# Mutations in a minibinder against a SnoaL-like domain-containing protein

The target is a SnoaL-like domain-containing protein from the Terrabacteria group.

Target sequence: MSVNLEIFYAYNNGLITGDFPAVFETMADDIIWHQPGQHSNSGTVVGKEALGAHLAQFSEKTNGTFKVLTNWVSENIDLVAANVTFVGTRPDGEELNMNGIDLFRMDDGKIKEVWLFSSDQAVEDAFWG

Starting binder: SEKQLAWYKETAETLRKLAKERGMLEDYEKAKRGEGDAEIKVISAPLIFAEEQVEKLEKELAQ

Modelled complex:
Amino acid sequence: MSVNLEIFYAYNNGLITGDFPAVFETMADDIIWHQPGQHSNSGTVVGKEALGAHLAQFSEKTNGTFKVLTNWVSENIDLVAANVTFVGTRPDGEELNMNGIDLFRMDDGKIKEVWLFSSDQAVEDAFWG
Amino acid sequence: SEKQLAWYKETAETLRKLAKERGMLEDYEKAKRGEGDAEIKVISAPLIFAEEQVEKLEKELAQ
Repeated sequence: MSVNLEIFYAYNNGLITGDFPAVFETMADDIIWHQPGQHSNSGTVVGKEALGAHLAQFSEKTNGTFKVLTNWVSENIDLVAANVTFVGTRPDGEELNMNGIDLFRMDDGKIKEVWLFSSDQAVEDAFWG
Repeated sequence: SEKQLAWYKETAETLRKLAKERGMLEDYEKAKRGEGDAEIKVISAPLIFAEEQVEKLEKELAQ
């Protein structure tokens, strides 16, 4: 397994287990996170502190049920692309079950830049509000 | 929205530059032509997706 895939799996496992110190250890200090869409959490976030607050919003809005499940992952040079399924349940019982792609640019053994792509952005926008 | 359109345009431009720098544009061009052997595991799928969103949003905003 390559270094970049090891970093991806450490990131993903940290998110699944709620080990945020482990998640942030996989990231560059100046990580760039591109959240698409037209919802309250959309936009580009830079740096671990801002990203931590950003990620916490997804957990808060779903009472800790939000998960990103990896279906398959591939790498080429410094890029890692994960085909994923996003799941979560709002407090009102509304559920998200969305396919997507997460694209990671690695730099010096850290995640440096991330783009997220949802199969139906309008549905995701409505879910996050 | 125009903000969403701008985001996908900028994203597609960025991803195309990344693909060019890494010698991945040939894979993208194959995938875009609908050829069955196109491998879209890294840059091709996100770039195609971003460009499709630009086209979709331009149609919606023109209404």

All structures and binding outcomes described here come from computation, and none has been measured.

1. Q4N/R22G is less likely to bind than the starting design, by the model. In the starting binder, Q4 on helix 1 rests against target G37 and Q38, while R22 lies along target I77 and L79 and forms a salt bridge with D78. Asparagine shortens the first side chain, and glycine removes the second along with its charge. The mutant cannot be placed reliably on the target. The missing salt bridge is a plausible cause, but the two mutations are not separated.

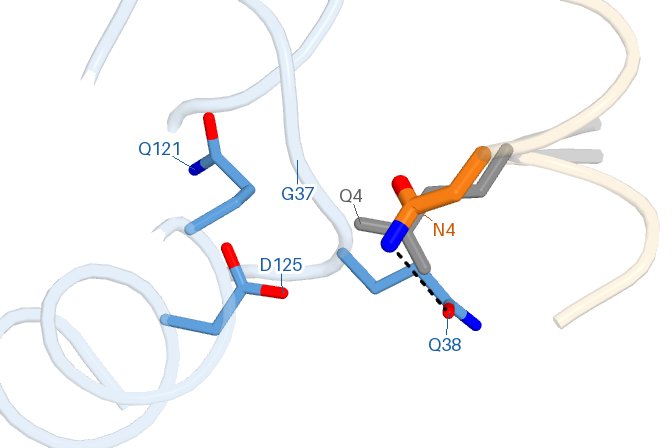
Q4N beside target G37, Q38, Q121 and D125, with the old side chain gray, the new one orange and target residues blue. Each close-up shows one of several predicted models, with close polar atoms joined by dashes; the text goes by what most predictions agree on, which may be fewer bonds.

2. With V42K, predicted affinity falls sharply. Binder V42, on helix 3, sits against target S74, E75, N76 and L79, and the lysine mutant has no dependable pose. A long, flexible side chain may fit poorly where the compact valine sat, though this says little about positive charge in general.

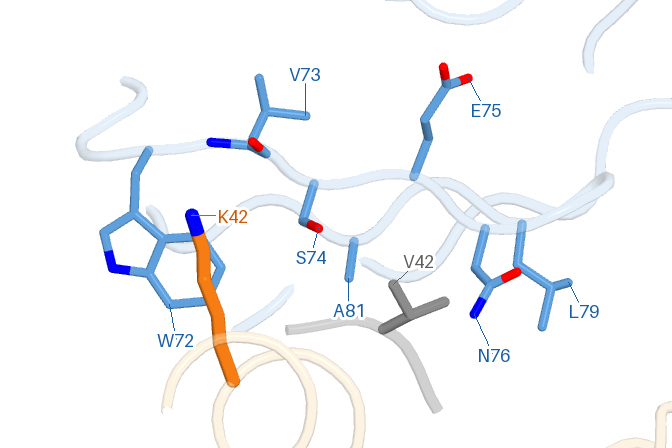
V42K laid onto the earlier pose, near target W72 to N76, L79 and A81.

3. M24F comes out behind in the prediction. The binder's M24, on helix 2, fits against target N76, I77 and L79. Phenylalanine is also hydrophobic, but it is rigid and wider, and the model no longer settles on a binding position. Methionine's slender, flexible shape may be what suits this spot.

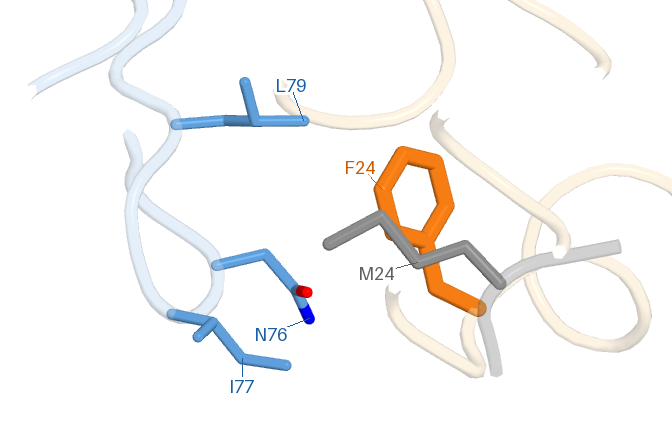
M24F with target N76, I77 and L79.

4. R22K/F49Q is much less likely to bind, by the model. Lysine keeps the positive charge of binder R22 but offers target D78 fewer hydrogen bonds. Glutamine replaces the helix 3 ring that lies against target F117 and S118 with a polar amide. The resulting pose is uncertain, and either mutation could be responsible.

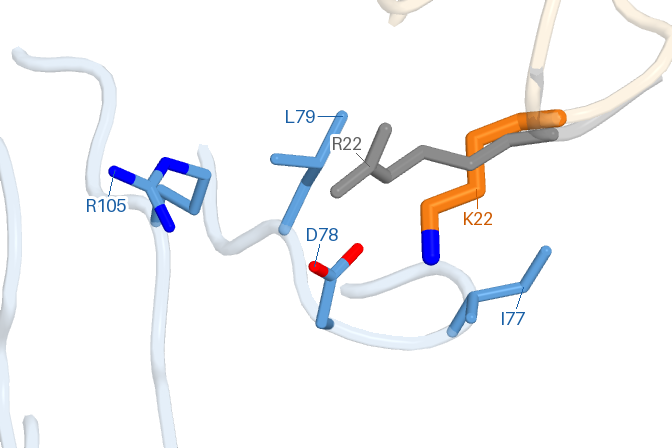
R22K laid onto the earlier pose, near target I77, D78, L79 and R105.

5. Predicted affinity falls for R22K/P46S. Binder P46, on helix 3, presses its nonpolar ring against target L103 and F117, a patch that a small polar serine would probably cover less well. Again no trustworthy pose emerges. R22K appears in both this mutant and the previous one, but never alone, so its own cost is unknown.

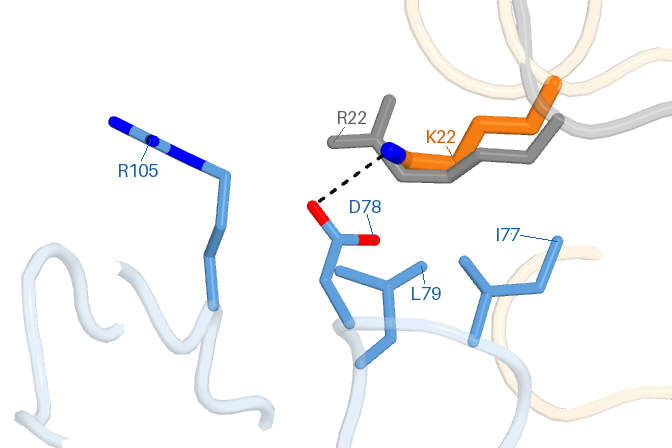
R22K with target I77, D78, L79 and R105.

6. K41F comes out ahead in the prediction and becomes the running best. The lysine on binder helix 3 only grazes target W72, and the phenylalanine makes no lasting contact with the target. Elsewhere, binder V42 picks up target V80 and binder F49 loses target S118. These shifts do not clearly explain the gain, which may be an indirect effect on how helix 3 sits.

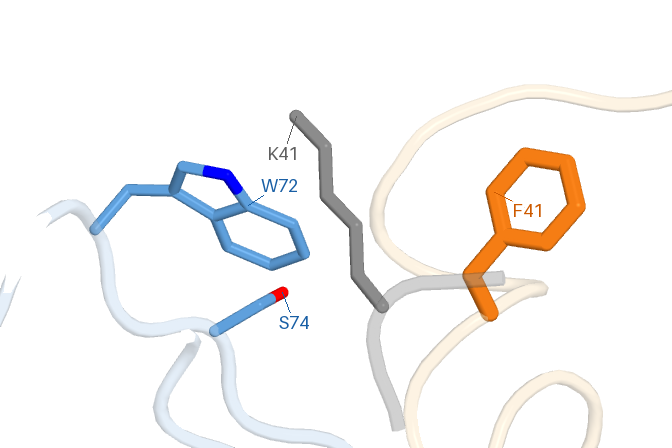
K41F with target W72 and S74.

7. S1L, added to the K41F design, lowers predicted affinity. The binder's N-terminal serine hydrogen-bonds to target Q38, whereas leucine has no hydroxyl and merely brushes it. Target F117 also gains contact with binder L15 and loses it with binder W7. The lost hydrogen bond is the simplest explanation.

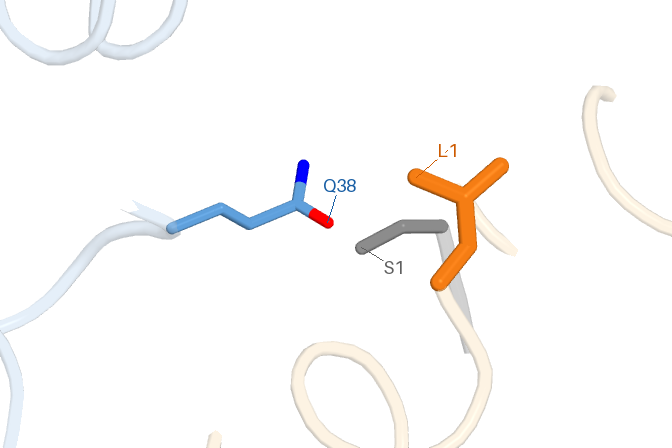
S1L with target Q38.

8. D27N/V42R is more likely to bind, by the model, and both mutations join K41F in the running best. Binder D27, on helix 2, hardly reaches target N76, and N27 has no consistent contact. V42 lies against target S74 to N76 and L79 to A81, while R42 lies against W72 and S74. Binder I43 now meets target E75 and N76, binder P46 reaches target A81, and binder M24 loses target I77. Arginine's flat guanidinium group can pair well with a tryptophan ring, which might explain why it fares differently from lysine in mutant 2. However, K41F and D27N are also present here, so arginine cannot take sole credit.

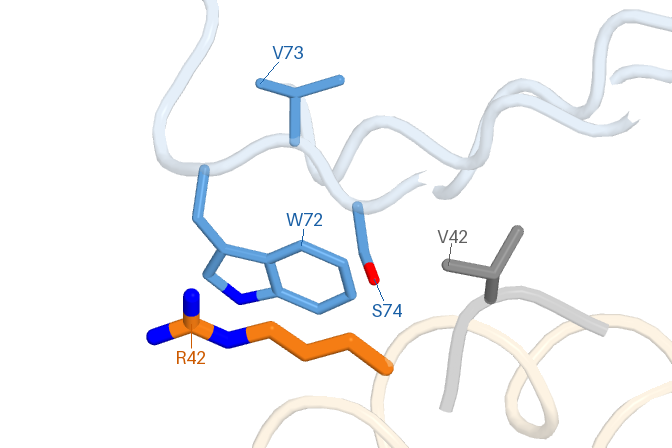
V42R with target W72, V73 and S74, the old binder laid onto the new pose.

9. M24L/R42I falls far behind the running best in the prediction. Binder L24 keeps target N76 but loses L79, and binder I42 keeps target W72 while trading S74 for I101. Binder E39 gains contact with target S74, but the binder's W7, I43 and P46 lose target F117, L79 and A81, respectively. The two shorter, branched side chains seem to unsettle the fit across the interface, though their shares cannot be told apart.

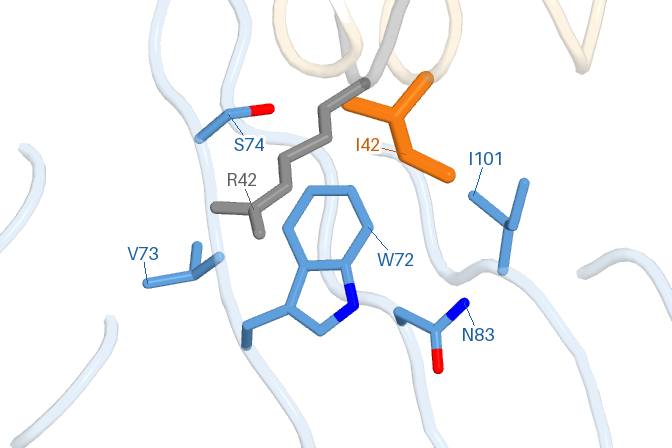
R42I with target W72, V73, S74, N83 and I101.

10. Predicted affinity falls with M24W. The tryptophan touches target N76 but gives up L79. Binder I43 also loses target L79, and binder P46 loses target A81 and I101, suggesting that the large ring nudges helix 3 out of place. Together with the phenylalanine and leucine mutants, this points to a preference for methionine's unbranched chain over hydrophobicity alone.

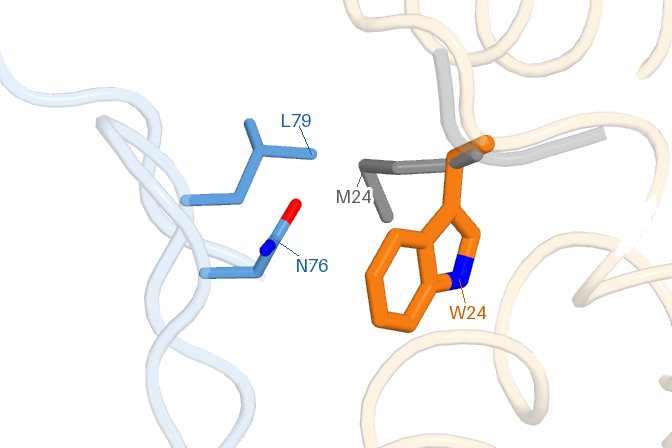
M24W with target N76 and L79.

11. W7M makes binding far less likely, by the model. Binder W7, on helix 1, spans target H34, P36 and F117, all ring-bearing residues that suit a broad, flat indole. With methionine, the model finds no convincing placement. The thinner side chain probably cannot cover the same surface.

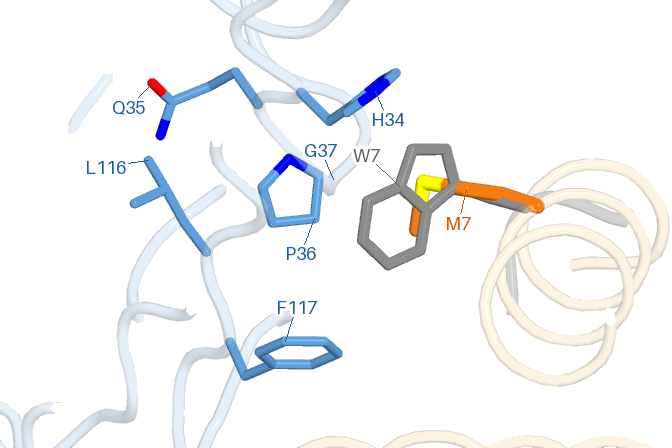
W7M laid onto the earlier pose, near target H34 to G37, L116 and F117.

12. For L18Q, predicted affinity drops steeply. Binder L18, further along helix 1, nestles against target R105 and W115, and the mutant's pose is unreliable. Glutamine is similar in size, so the likely problem is a polar amide where a hydrocarbon side chain covered the tryptophan.

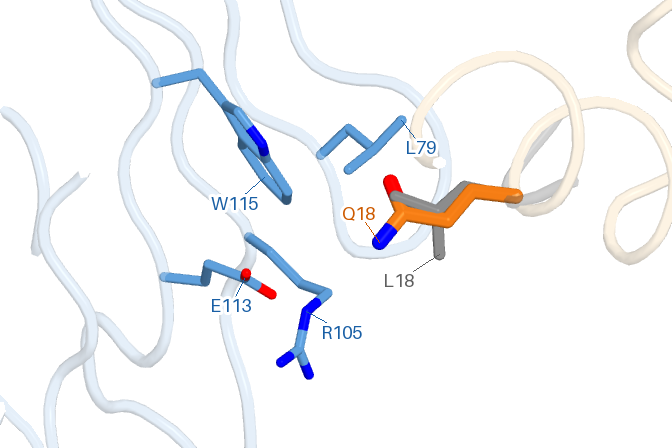
L18Q with target L79, R105, E113 and W115.

13. K3L/F49L comes out far behind in the prediction. Binder position 3 only skims target Q38 with either side chain. L49 keeps the contact that F49 makes with target F117 and adds I101, while binder P46 loses target A81. These changes do not account well for so large a drop. Both mutants lacking F49 do badly, which hints that its aromatic ring matters, but each carries a second mutation.

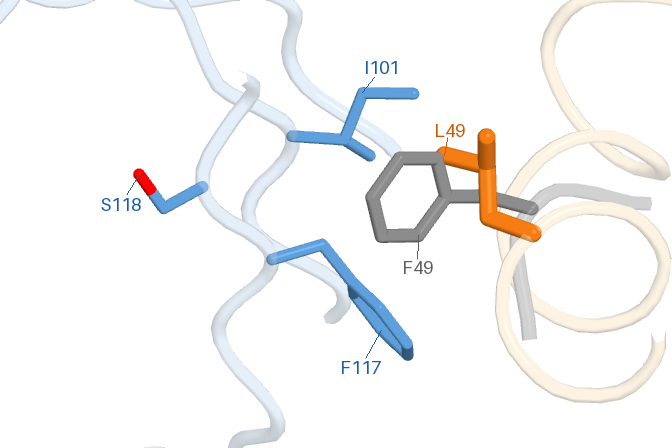
F49L with target I101, F117 and S118.

14. Predicted affinity rises with E39K, which is carried into the running best. Binder E39, on helix 3, hydrogen-bonds to target S74. The lysine gives up that bond and only lightly touches target S74 and E75, while binder F49 gains target S119. No salt bridge appears, but swapping a negative charge for a positive one near the acidic E75 may outweigh the lost bond.

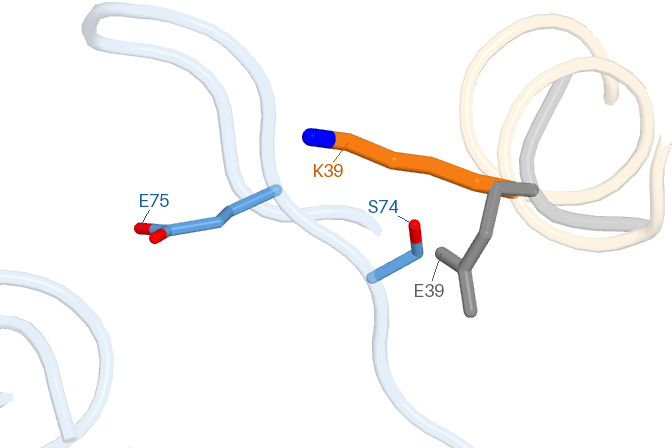
E39K with target S74 and E75.

15. By the model, A50D is much less likely to bind. Binder A50, on helix 3, makes only faint contact with target F117, yet the aspartate mutant has no well-defined pose. A carboxylate at the edge of this hydrophobic patch would probably be costly to strip of water, and aspartate also supports a helix less well than alanine.

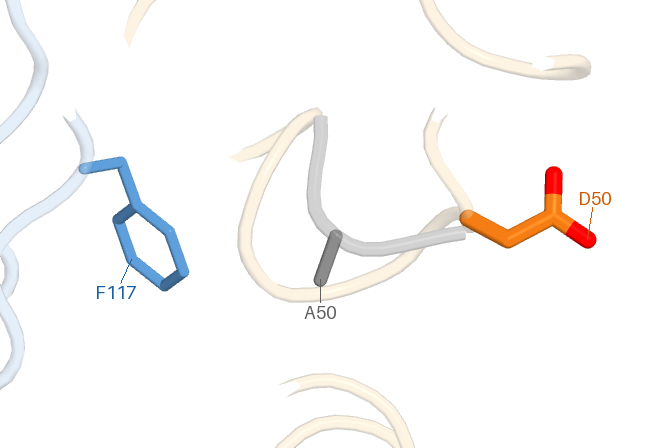
A50D laid onto the earlier pose, near target F117.

16. A45M leaves predicted affinity about the same, and the running best keeps its alanine. Binder A45, on helix 3, scarcely reaches target W72 and I101, whereas methionine settles against both. There is evidently room for a larger side chain in the model, but the added contact brings no clear benefit.

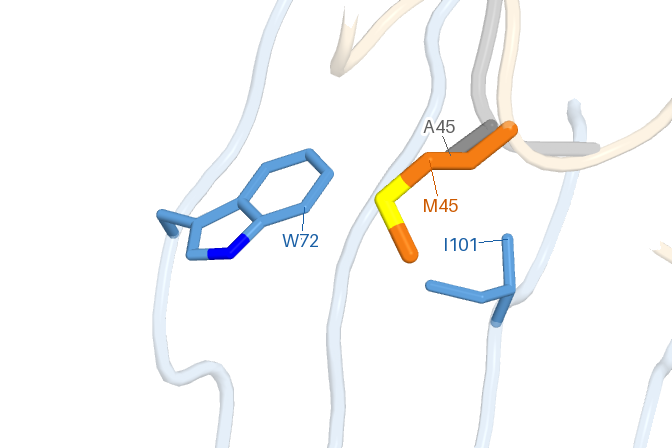
A45M with target W72 and I101.

The best design overall carries D27N/E39K/K41F/V42R. It comes out far ahead of the starting design in the prediction, and its interface is modelled with confidence.

Final binder: SEKQLAWYKETAETLRKLAKERGMLENYEKAKRGEGDAKIFRISAPLIFAEEQVEKLEKELAQ

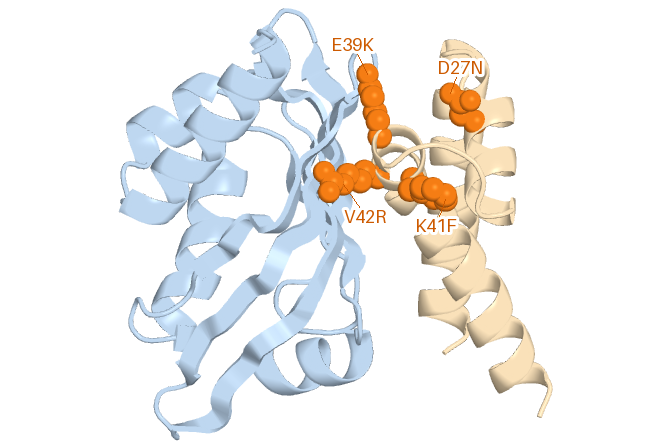
The final complex, with the target pale blue, the binder pale orange and side chains that differ from the start as orange spheres.

The predictions favor a binder that covers the target's hydrophobic strand surface, around L79, L103, W115 and F117, with closely fitting nonpolar side chains. The clearest needs are a broad aromatic at binder position 7, against target H34, P36 and F117, and a hydrophobic residue such as leucine at 18, against target R105 and W115. Slender methionine is preferred at binder position 24, beside target L79. Binder P46 and F49 look worth keeping, although they are only changed in double mutants. Binder T11, L15 and I43 also line this surface but are untested.

Around the rim, the predictions favor a hydrogen-bonding residue at binder position 1 for target Q38 and lysine over glutamate at 39, near target E75. With less certainty, they favor arginine at 22 for the salt bridge to target D78, and arginine at 42, alongside N27, against target W72 and S74. Phenylalanine at binder position 41 helps without a steady contact of its own. They disfavor aromatic bulk at 24, a polar side chain at 18, aspartate at 50 and lysine at 42 in the starting design, and extra bulk at 45 earns nothing.